Client: The target is a DUF7674 domain-containing protein from Chloroflexota. What site does the 74-residue minibinder face?

Target sequence: MSTWKRIAVQLFPEYSSGLDAFQKPHMNIYQVFFRFEEDIDKYIEANNQEILAKIFKFTEWCFEQRKSNRDIWNAAATAFLEHLADKDERAEIIPLWVKPDVFLDMKDEFKKRRERKGVGKFQILLKKYNQANSTNFQE

Starting binder: MKYEGLTPELRELAERLGRYGFYLPDDILEEAKGLSDEELEELYERVMTSPIRNYAEFRRKMEEVIRELKRRKQ

Modelled complex:
Amino acid sequence: MSTWKRIAVQLFPEYSSGLDAFQKPHMNIYQVFFRFEEDIDKYIEANNQEILAKIFKFTEWCFEQRKSNRDIWNAAATAFLEHLADKDERAEIIPLWVKPDVFLDMKDEFKKRRERKGVGKFQILLKKYNQANSTNFQE
Amino acid sequence: MKYEGLTPELRELAERLGRYGFYLPDDILEEAKGLSDEELEELYERVMTSPIRNYAEFRRKMEEVIRELKRRKQ
């Protein structure tokens, strides 16, 4: 069992049952992040801080592996992180859960997706982000 | 499904890439239409081994390699 899969199975007993339980042989890293993307709205609505913290801890670890395992970095980016910018409710958690080096790396894609939702929406996100994280990122 | 709403051709392409552990952003996937399995493997290798500093460079590299591969076919 790969290192990322061992970590995911251990960290997420919430995903240990059913056809797409994380321990199943067919589950790859993209499918793990697809399930997070599918479920994130309900966790936000429920204000489930515990599972949100675990999801972003795992996501951050994957994103840190860019040099050693670009596949899991790509999965975190394309299957999950970029889609945080697709909805207003999702975008509100970015300042709370996405660390500055990840935000900077994803910034241009977040801008593109927020601006699809409305003029000025990326500026609102960026201002909130800089305030919450004591950063000075620019457009 | 992340690729919900894609044409059957594009969904099949996304599934082929997924078997190699490689997923393209949906806006780039359209540009990769028509590439052979051999060309998709070259795309993966070149993108995944390139010196890339951030996600914007990663996306640009995907587009660059796709355009080159398509140009070779003509």

Consultant: A mostly helical surface, where the target's aromatic Tyr30, Phe34 and Trp73 lie among charged residues such as Arg70, Asp71, Glu82 and Glu109. All structures and binding effects here are predictions, so experiments might show something different.

Client: The first trial is S50A+R53E, both in a binder loop. Ser50's backbone hydrogen-bonds to the target's Arg70, while Arg53 grazes Arg66 and Asp105.

Consultant: The pair is predicted to bind more tightly and becomes the working design. Both positions keep their contacts, and binder Tyr55 gains a hydrogen bond to target Thr78. Neither substitution can be credited alone.

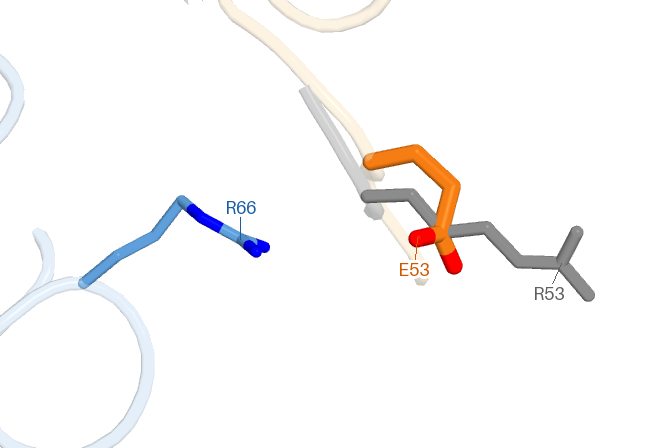
R53E beside Arg66, with the old side chain gray, the new one orange and the target's residue blue. Throughout, dashed lines are the polar contacts of just the one model drawn; the description keeps to bonds found in a majority of the models.

Client: What about G18L, in the first helix? Gly18 only brushes the target's Asn28.

Consultant: Predicted affinity is much higher, so this is carried forward. Leu18 rests against the target's Tyr30 and Phe34, and its backbone hydrogen-bonds to Asn28. Covering those rings with a hydrophobic side chain probably explains the gain, though binder Asp27 also picks up a salt bridge to target Arg113.

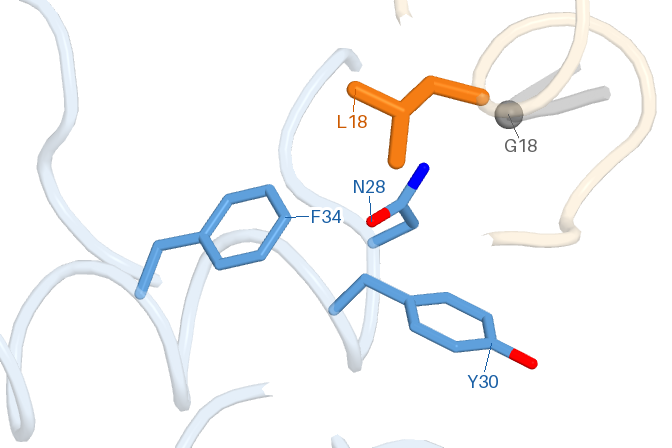
G18L with target Asn28, Tyr30 and Phe34.

Client: And Y23L? In its loop, Tyr23 lies against the target's Tyr30 and Phe34, with a backbone hydrogen bond to Asn74.

Consultant: It scores far below the working design. Leucine keeps those contacts and adds target Thr78 and Ala79, so local contacts don't explain the drop. Farther away, binder Tyr55 loses some interactions.

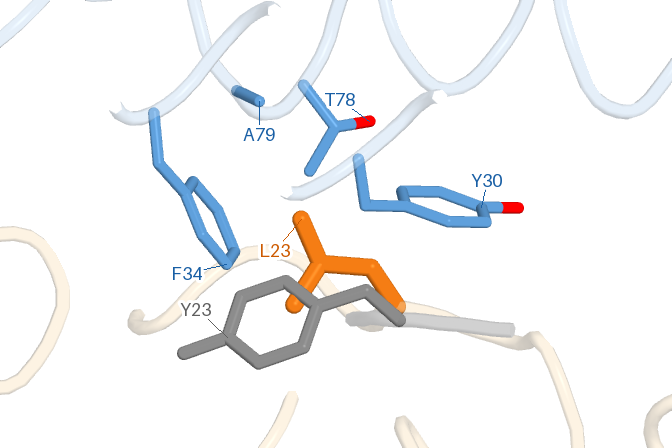
Y23L with target Tyr30, Phe34, Thr78 and Ala79.

Client: Y23I+E53Q replaces that tyrosine along with Glu53, which skims the target's Arg66 and Asp105.

Consultant: This is predicted to bind much more weakly. Ile23 meets the same side chains as leucine but lacks the bond to target Asn74, while Gln53 stays peripheral. The effects aren't separated, but both trials suggest that the target's rings prefer tyrosine to an aliphatic partner here.

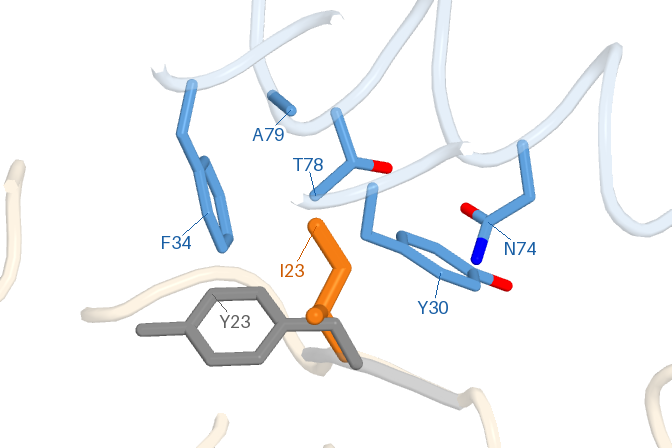
Y23I with target Tyr30, Phe34, Asn74, Thr78 and Ala79.

Client: How does M48R fare? Met48, in the third helix, leans on the target's Arg70 and Asp71.

Consultant: Predicted affinity is far lower. Arg48 makes a backbone hydrogen bond to Arg70 but gives up methionine's packing. A positive charge so near the target's arginine may also be unwelcome.

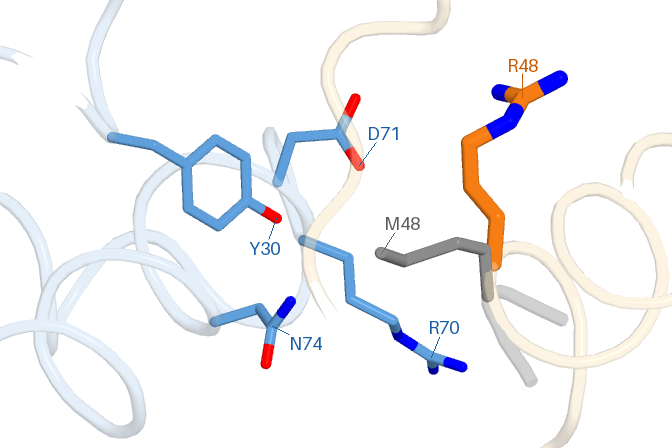
M48R with target Tyr30, Arg70, Asp71 and Asn74.

Client: K2R+N54H changes two loop residues. Lys2 contacts the target's Phe34 and hydrogen-bonds to His83, and Asn54 sits against the target's Asp105.

Consultant: That scores below the working design. Arg2 keeps Phe34 but loses the His83 bond, and His54 hardly reaches target Trp73 and Asp105. Binder Ile52 also loses packing. Either substitution could be responsible.

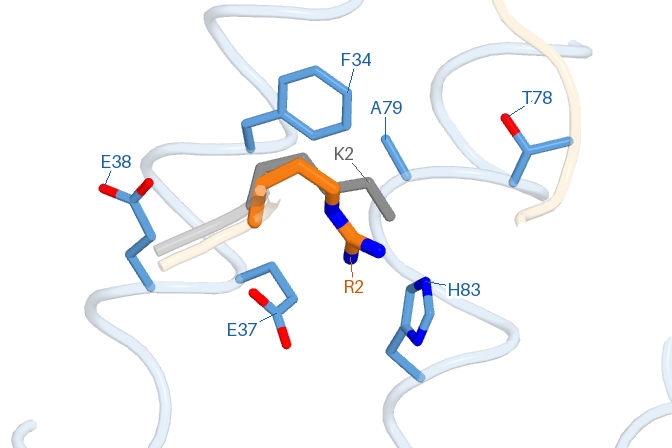
K2R with target Phe34, Glu37, Glu38, Thr78, Ala79 and His83.

Client: What of L18A+E53Q? Leu18 covers the target's Tyr30 and Phe34, while Glu53 makes only glancing contacts.

Consultant: The variant is predicted to bind far more weakly. Ala18 retains the backbone bond to target Asn28 but reaches neither ring. That loss is the likelier cause, given the glycine result, although Gln53 may contribute.

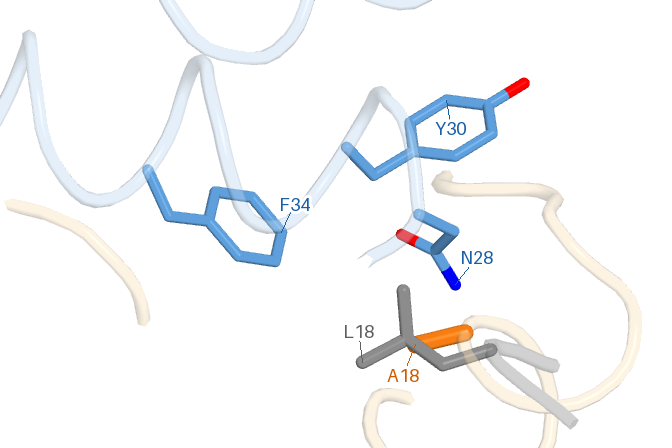
L18A with target Asn28, Tyr30 and Phe34.

Client: Then F58M, in the fourth helix, where Phe58 nestles against the target's Arg70, Trp73 and Asn74?

Consultant: Predicted affinity is higher, and Met58 joins the working design. It touches the same residues, so the contacts offer no clear explanation. A flexible chain may fit that space more comfortably than a rigid ring.

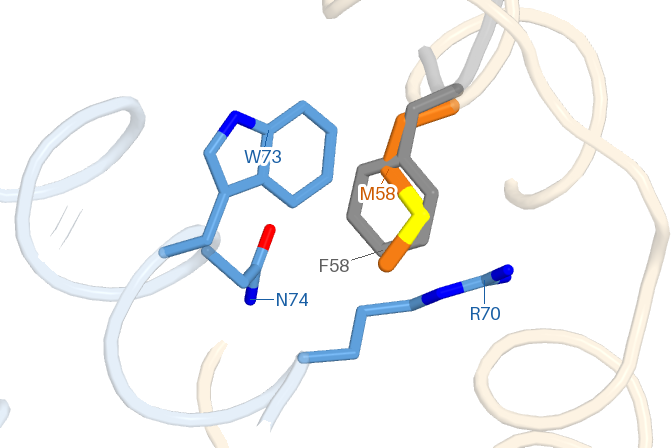
F58M with target Arg70, Trp73 and Asn74.

Client: And M58V, replacing the methionine that now meets those target residues?

Consultant: It scores far below the working design. Val58 holds on to Trp73 alone. Short and branched, it apparently cannot span the site as methionine and phenylalanine do.

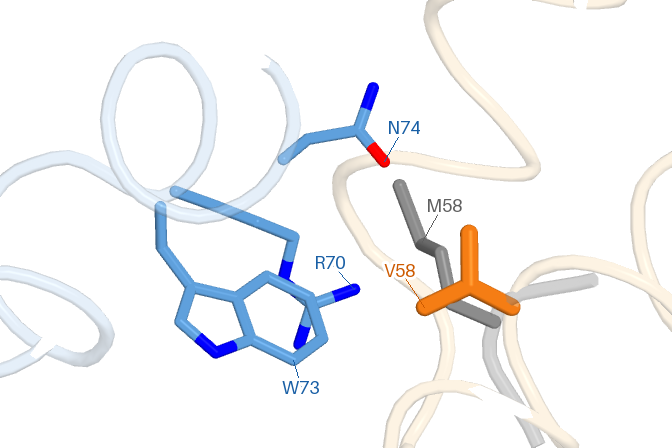
M58V with target Arg70, Trp73 and Asn74.

Client: I52E alters a loop residue that lies across the target's Arg70 and Trp73 and bonds through its backbone to Arg66.

Consultant: Predicted affinity is much lower. Glu52 only grazes Arg66 and Arg70, forming no salt bridge. Despite those nearby charges, the position seems to need nonpolar bulk against the tryptophan and the arginine's hydrocarbon stem.

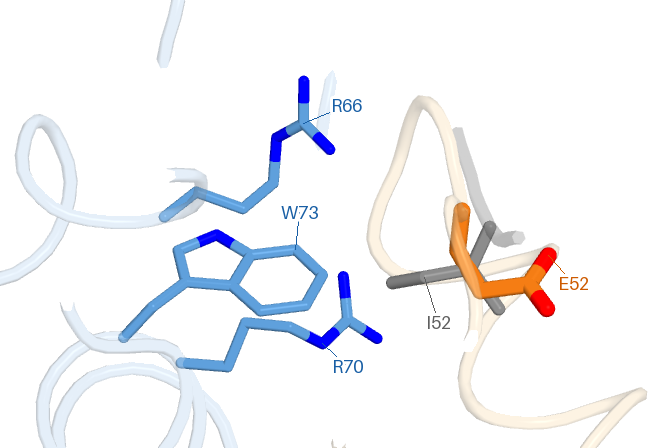
I52E with target Arg66, Arg70 and Trp73.

Client: What does G21T do? Gly21, in a loop, makes faint contact with the target's Asn28, Tyr30 and Asp71.

Consultant: The result is predicted to bind much more weakly, even though Thr21 makes fuller contact with Asn28 and Tyr30. Perhaps the loop needs a backbone shape or close approach that glycine allows.

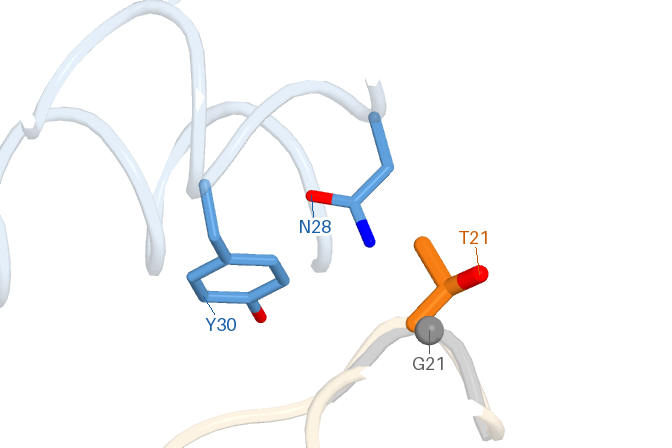
G21T with target Asn28 and Tyr30.

Client: And A56S? Ala56, in the fourth helix, just reaches the target's Asp108.

Consultant: Predicted affinity is about unchanged, so alanine stays. Ser56 hydrogen-bonds to the backbone of target Glu109, but binder Met1 and Ile52 lose backbone bonds, possibly offsetting it.

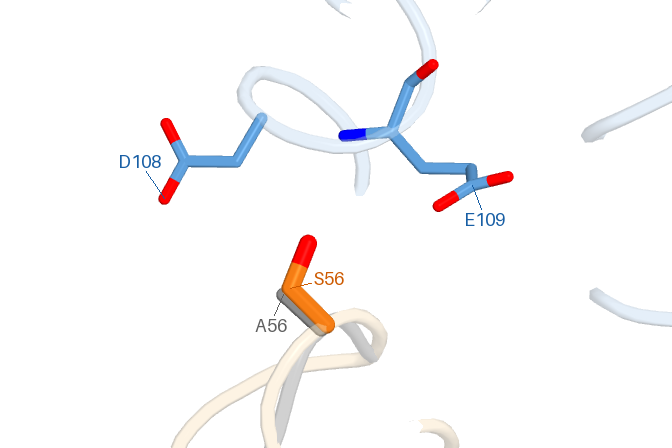
A56S with target Asp108 and Glu109.

Client: R59F is in the same helix. Arg59 forms salt bridges with the target's Glu82 and Glu109, though it is also near the target's positive Lys112 and Arg113.

Consultant: This scores far below the working design. Phe59 loses both bridges and merely skims Glu109 and Lys112. Pairing with the glutamates probably outweighs any repulsion that arginine meets.

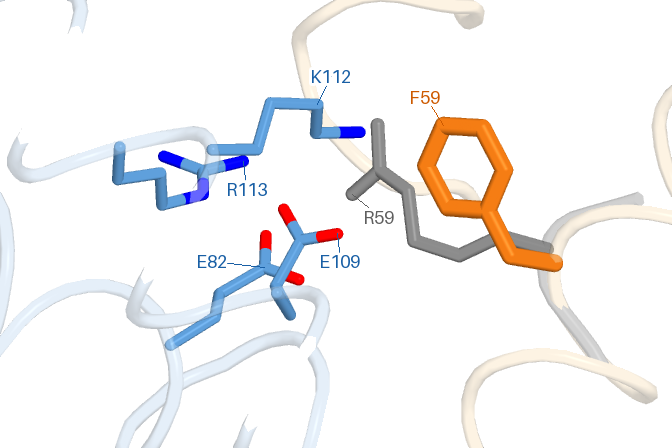
R59F with target Glu82, Glu109, Lys112 and Arg113.

Client: What about A56G, at the alanine that brushes target Asp108?

Consultant: It scores about level with the working design and isn't adopted. Gly56 lightly touches target Asp105. With alanine, serine and glycine all comparable, this side chain seems to contribute little.

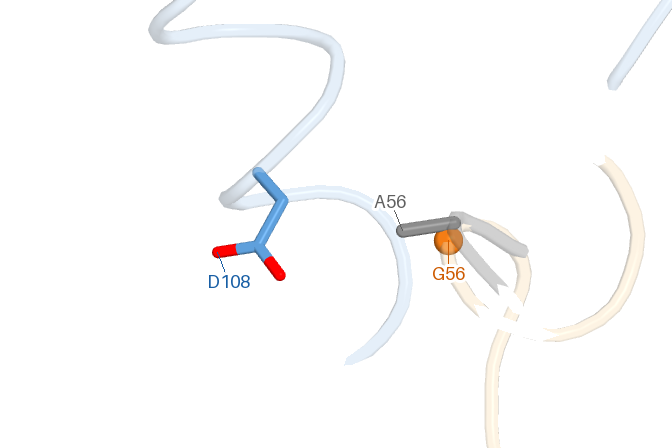
A56G with target Asp108.

Client: Now F22G+M48F. Loop residue Phe22 grazes the target's Tyr30 and Asn74, and Met48 rests on Arg70 and Asp71.

Consultant: Together they give far lower predicted affinity. Phe48 keeps methionine's partners and adds Asn74, but binder Tyr44 loses its hydrogen bond and packing with Asp71. Gly22 scarcely meets Tyr30. The new ring may displace Tyr44, or removing Phe22 may loosen the loop.

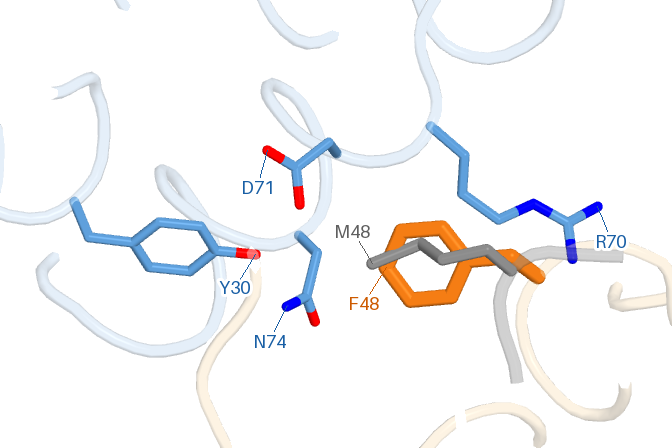
M48F with target Tyr30, Arg70, Asp71 and Asn74.

Client: And G21E+Y55F? Gly21 lies near the target's Asn28, Tyr30 and Asp71. Tyr55, in the fourth helix, sits among the target's Trp73, Ala77, Thr78, Met106 and Glu109, hydrogen-bonding to Glu82 and, through its backbone, Asp105.

Consultant: The pair scores far below the working design. The binder cannot be placed reliably, so its new contacts are unknown. Glutamate near target Asp71 and the missing tyrosine hydroxyl are both plausible causes.

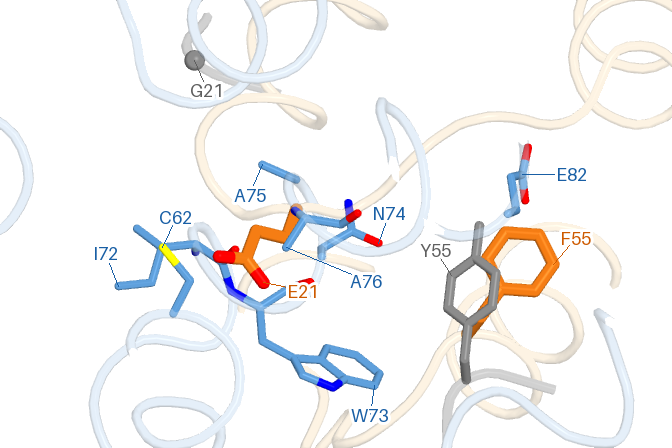
G21E+Y55F laid onto the earlier design's pose, with target residues including Trp73, Asn74 and Glu82.

Client: M48Q returns to the methionine against target Arg70 and Asp71. How does it compare?

Consultant: It is predicted to bind far more weakly. Gln48 still lies against Arg70 and adds a backbone bond there, but trades packing on Asp71 for a hydrogen bond. Taken with the arginine and phenylalanine variants, this suggests that a slim, nonpolar chain fits best.

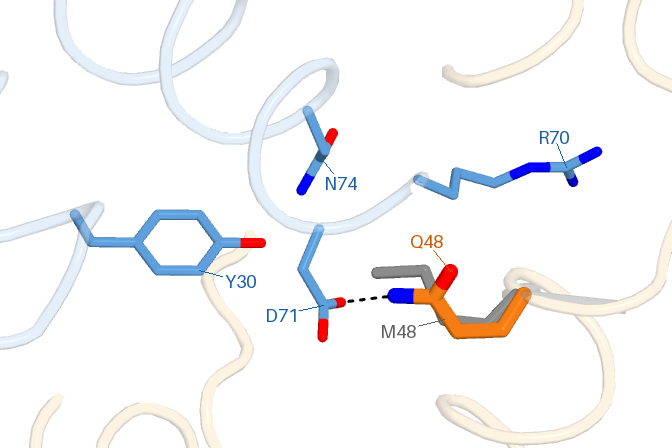
M48Q with target Tyr30, Arg70, Asp71 and Asn74.

Client: What about L18F? Leu18 covers the target's Tyr30 and Phe34 and has that backbone bond to Asn28.

Consultant: Predicted affinity is much the same, and leucine stays. Phe18 loses the bond but covers both rings, which glycine and alanine do not. Hydrophobic coverage appears to be what counts.

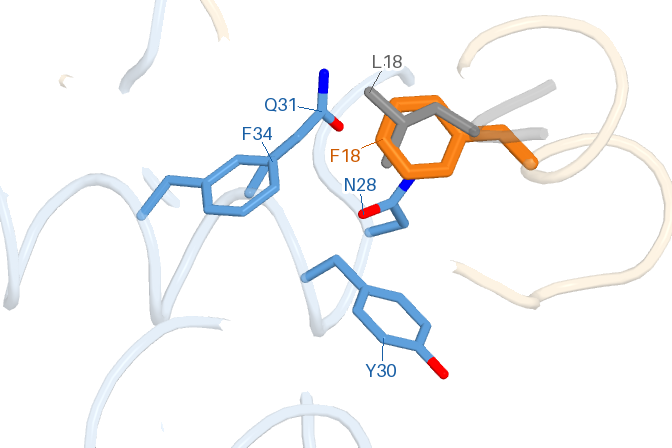
L18F with target Asn28, Tyr30, Gln31 and Phe34.

Client: And Y55F alone, removing the hydroxyl that bonds to the target's Glu82?

Consultant: Predicted affinity is lower. Phe55 stays against target Trp73, Ala77 and Thr78 but loses Glu82, Met106 and Glu109, so the hydroxyl probably helps seat the ring. The drop is smaller than with G21E+Y55F, implying that Glu21 adds its own cost.

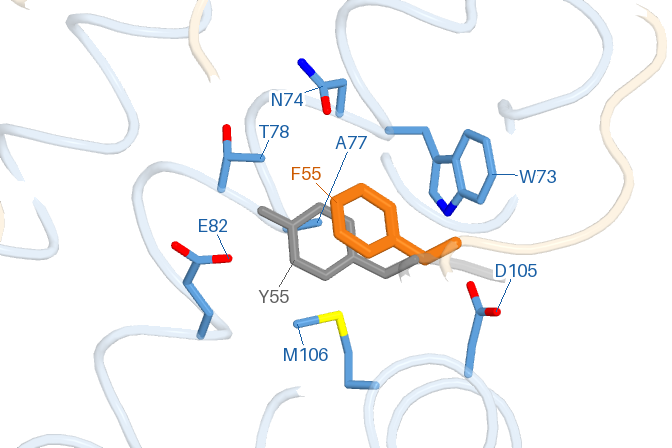
Y55F with target Trp73, Asn74, Ala77, Thr78, Glu82, Asp105 and Met106.

Client: Which design is best overall?

Consultant: The one carrying G18L+S50A+R53E+F58M. It is predicted to bind far more tightly than the start, with a confidently modelled interface.

Final binder: MKYEGLTPELRELAERLLRYGFYLPDDILEEAKGLSDEELEELYERVMTAPIENYAEMRRKMEEVIRELKRRKQ

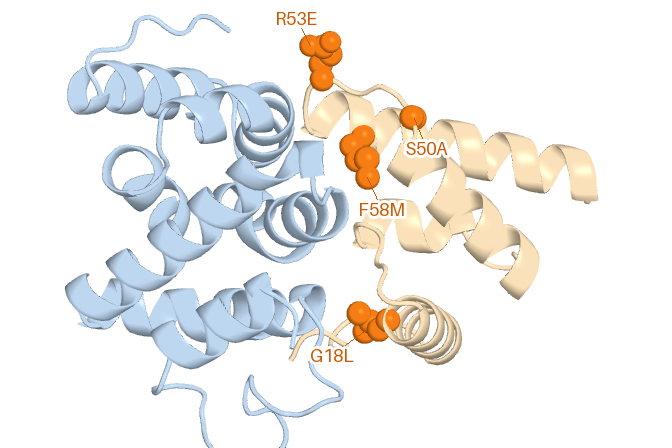
The final complex, with the target pale blue, the binder pale orange and side chains that differ from the start as orange spheres.

Client: So what does this target want from a binder?

Consultant: The predictions favor covering the target's Tyr30 and Phe34 with leucine or phenylalanine at binder position 18 and tyrosine at 23, with glycine kept at 21. Around the target's Arg70 and Trp73, they favor nonpolar chains: methionine at 48 and 58, and isoleucine at 52. Toward the target's Glu82 and Glu109, they favor binder Tyr55, with its hydroxyl, and Arg59, with its charge. Position 56 tolerates several small residues.

They argue against shortening the side chains at 18 or 58, making 23 aliphatic, putting polar or charged groups at 48 or 52, and giving up the salt bridges at 59. An added contact or hydrogen bond is not enough in itself to raise predicted affinity.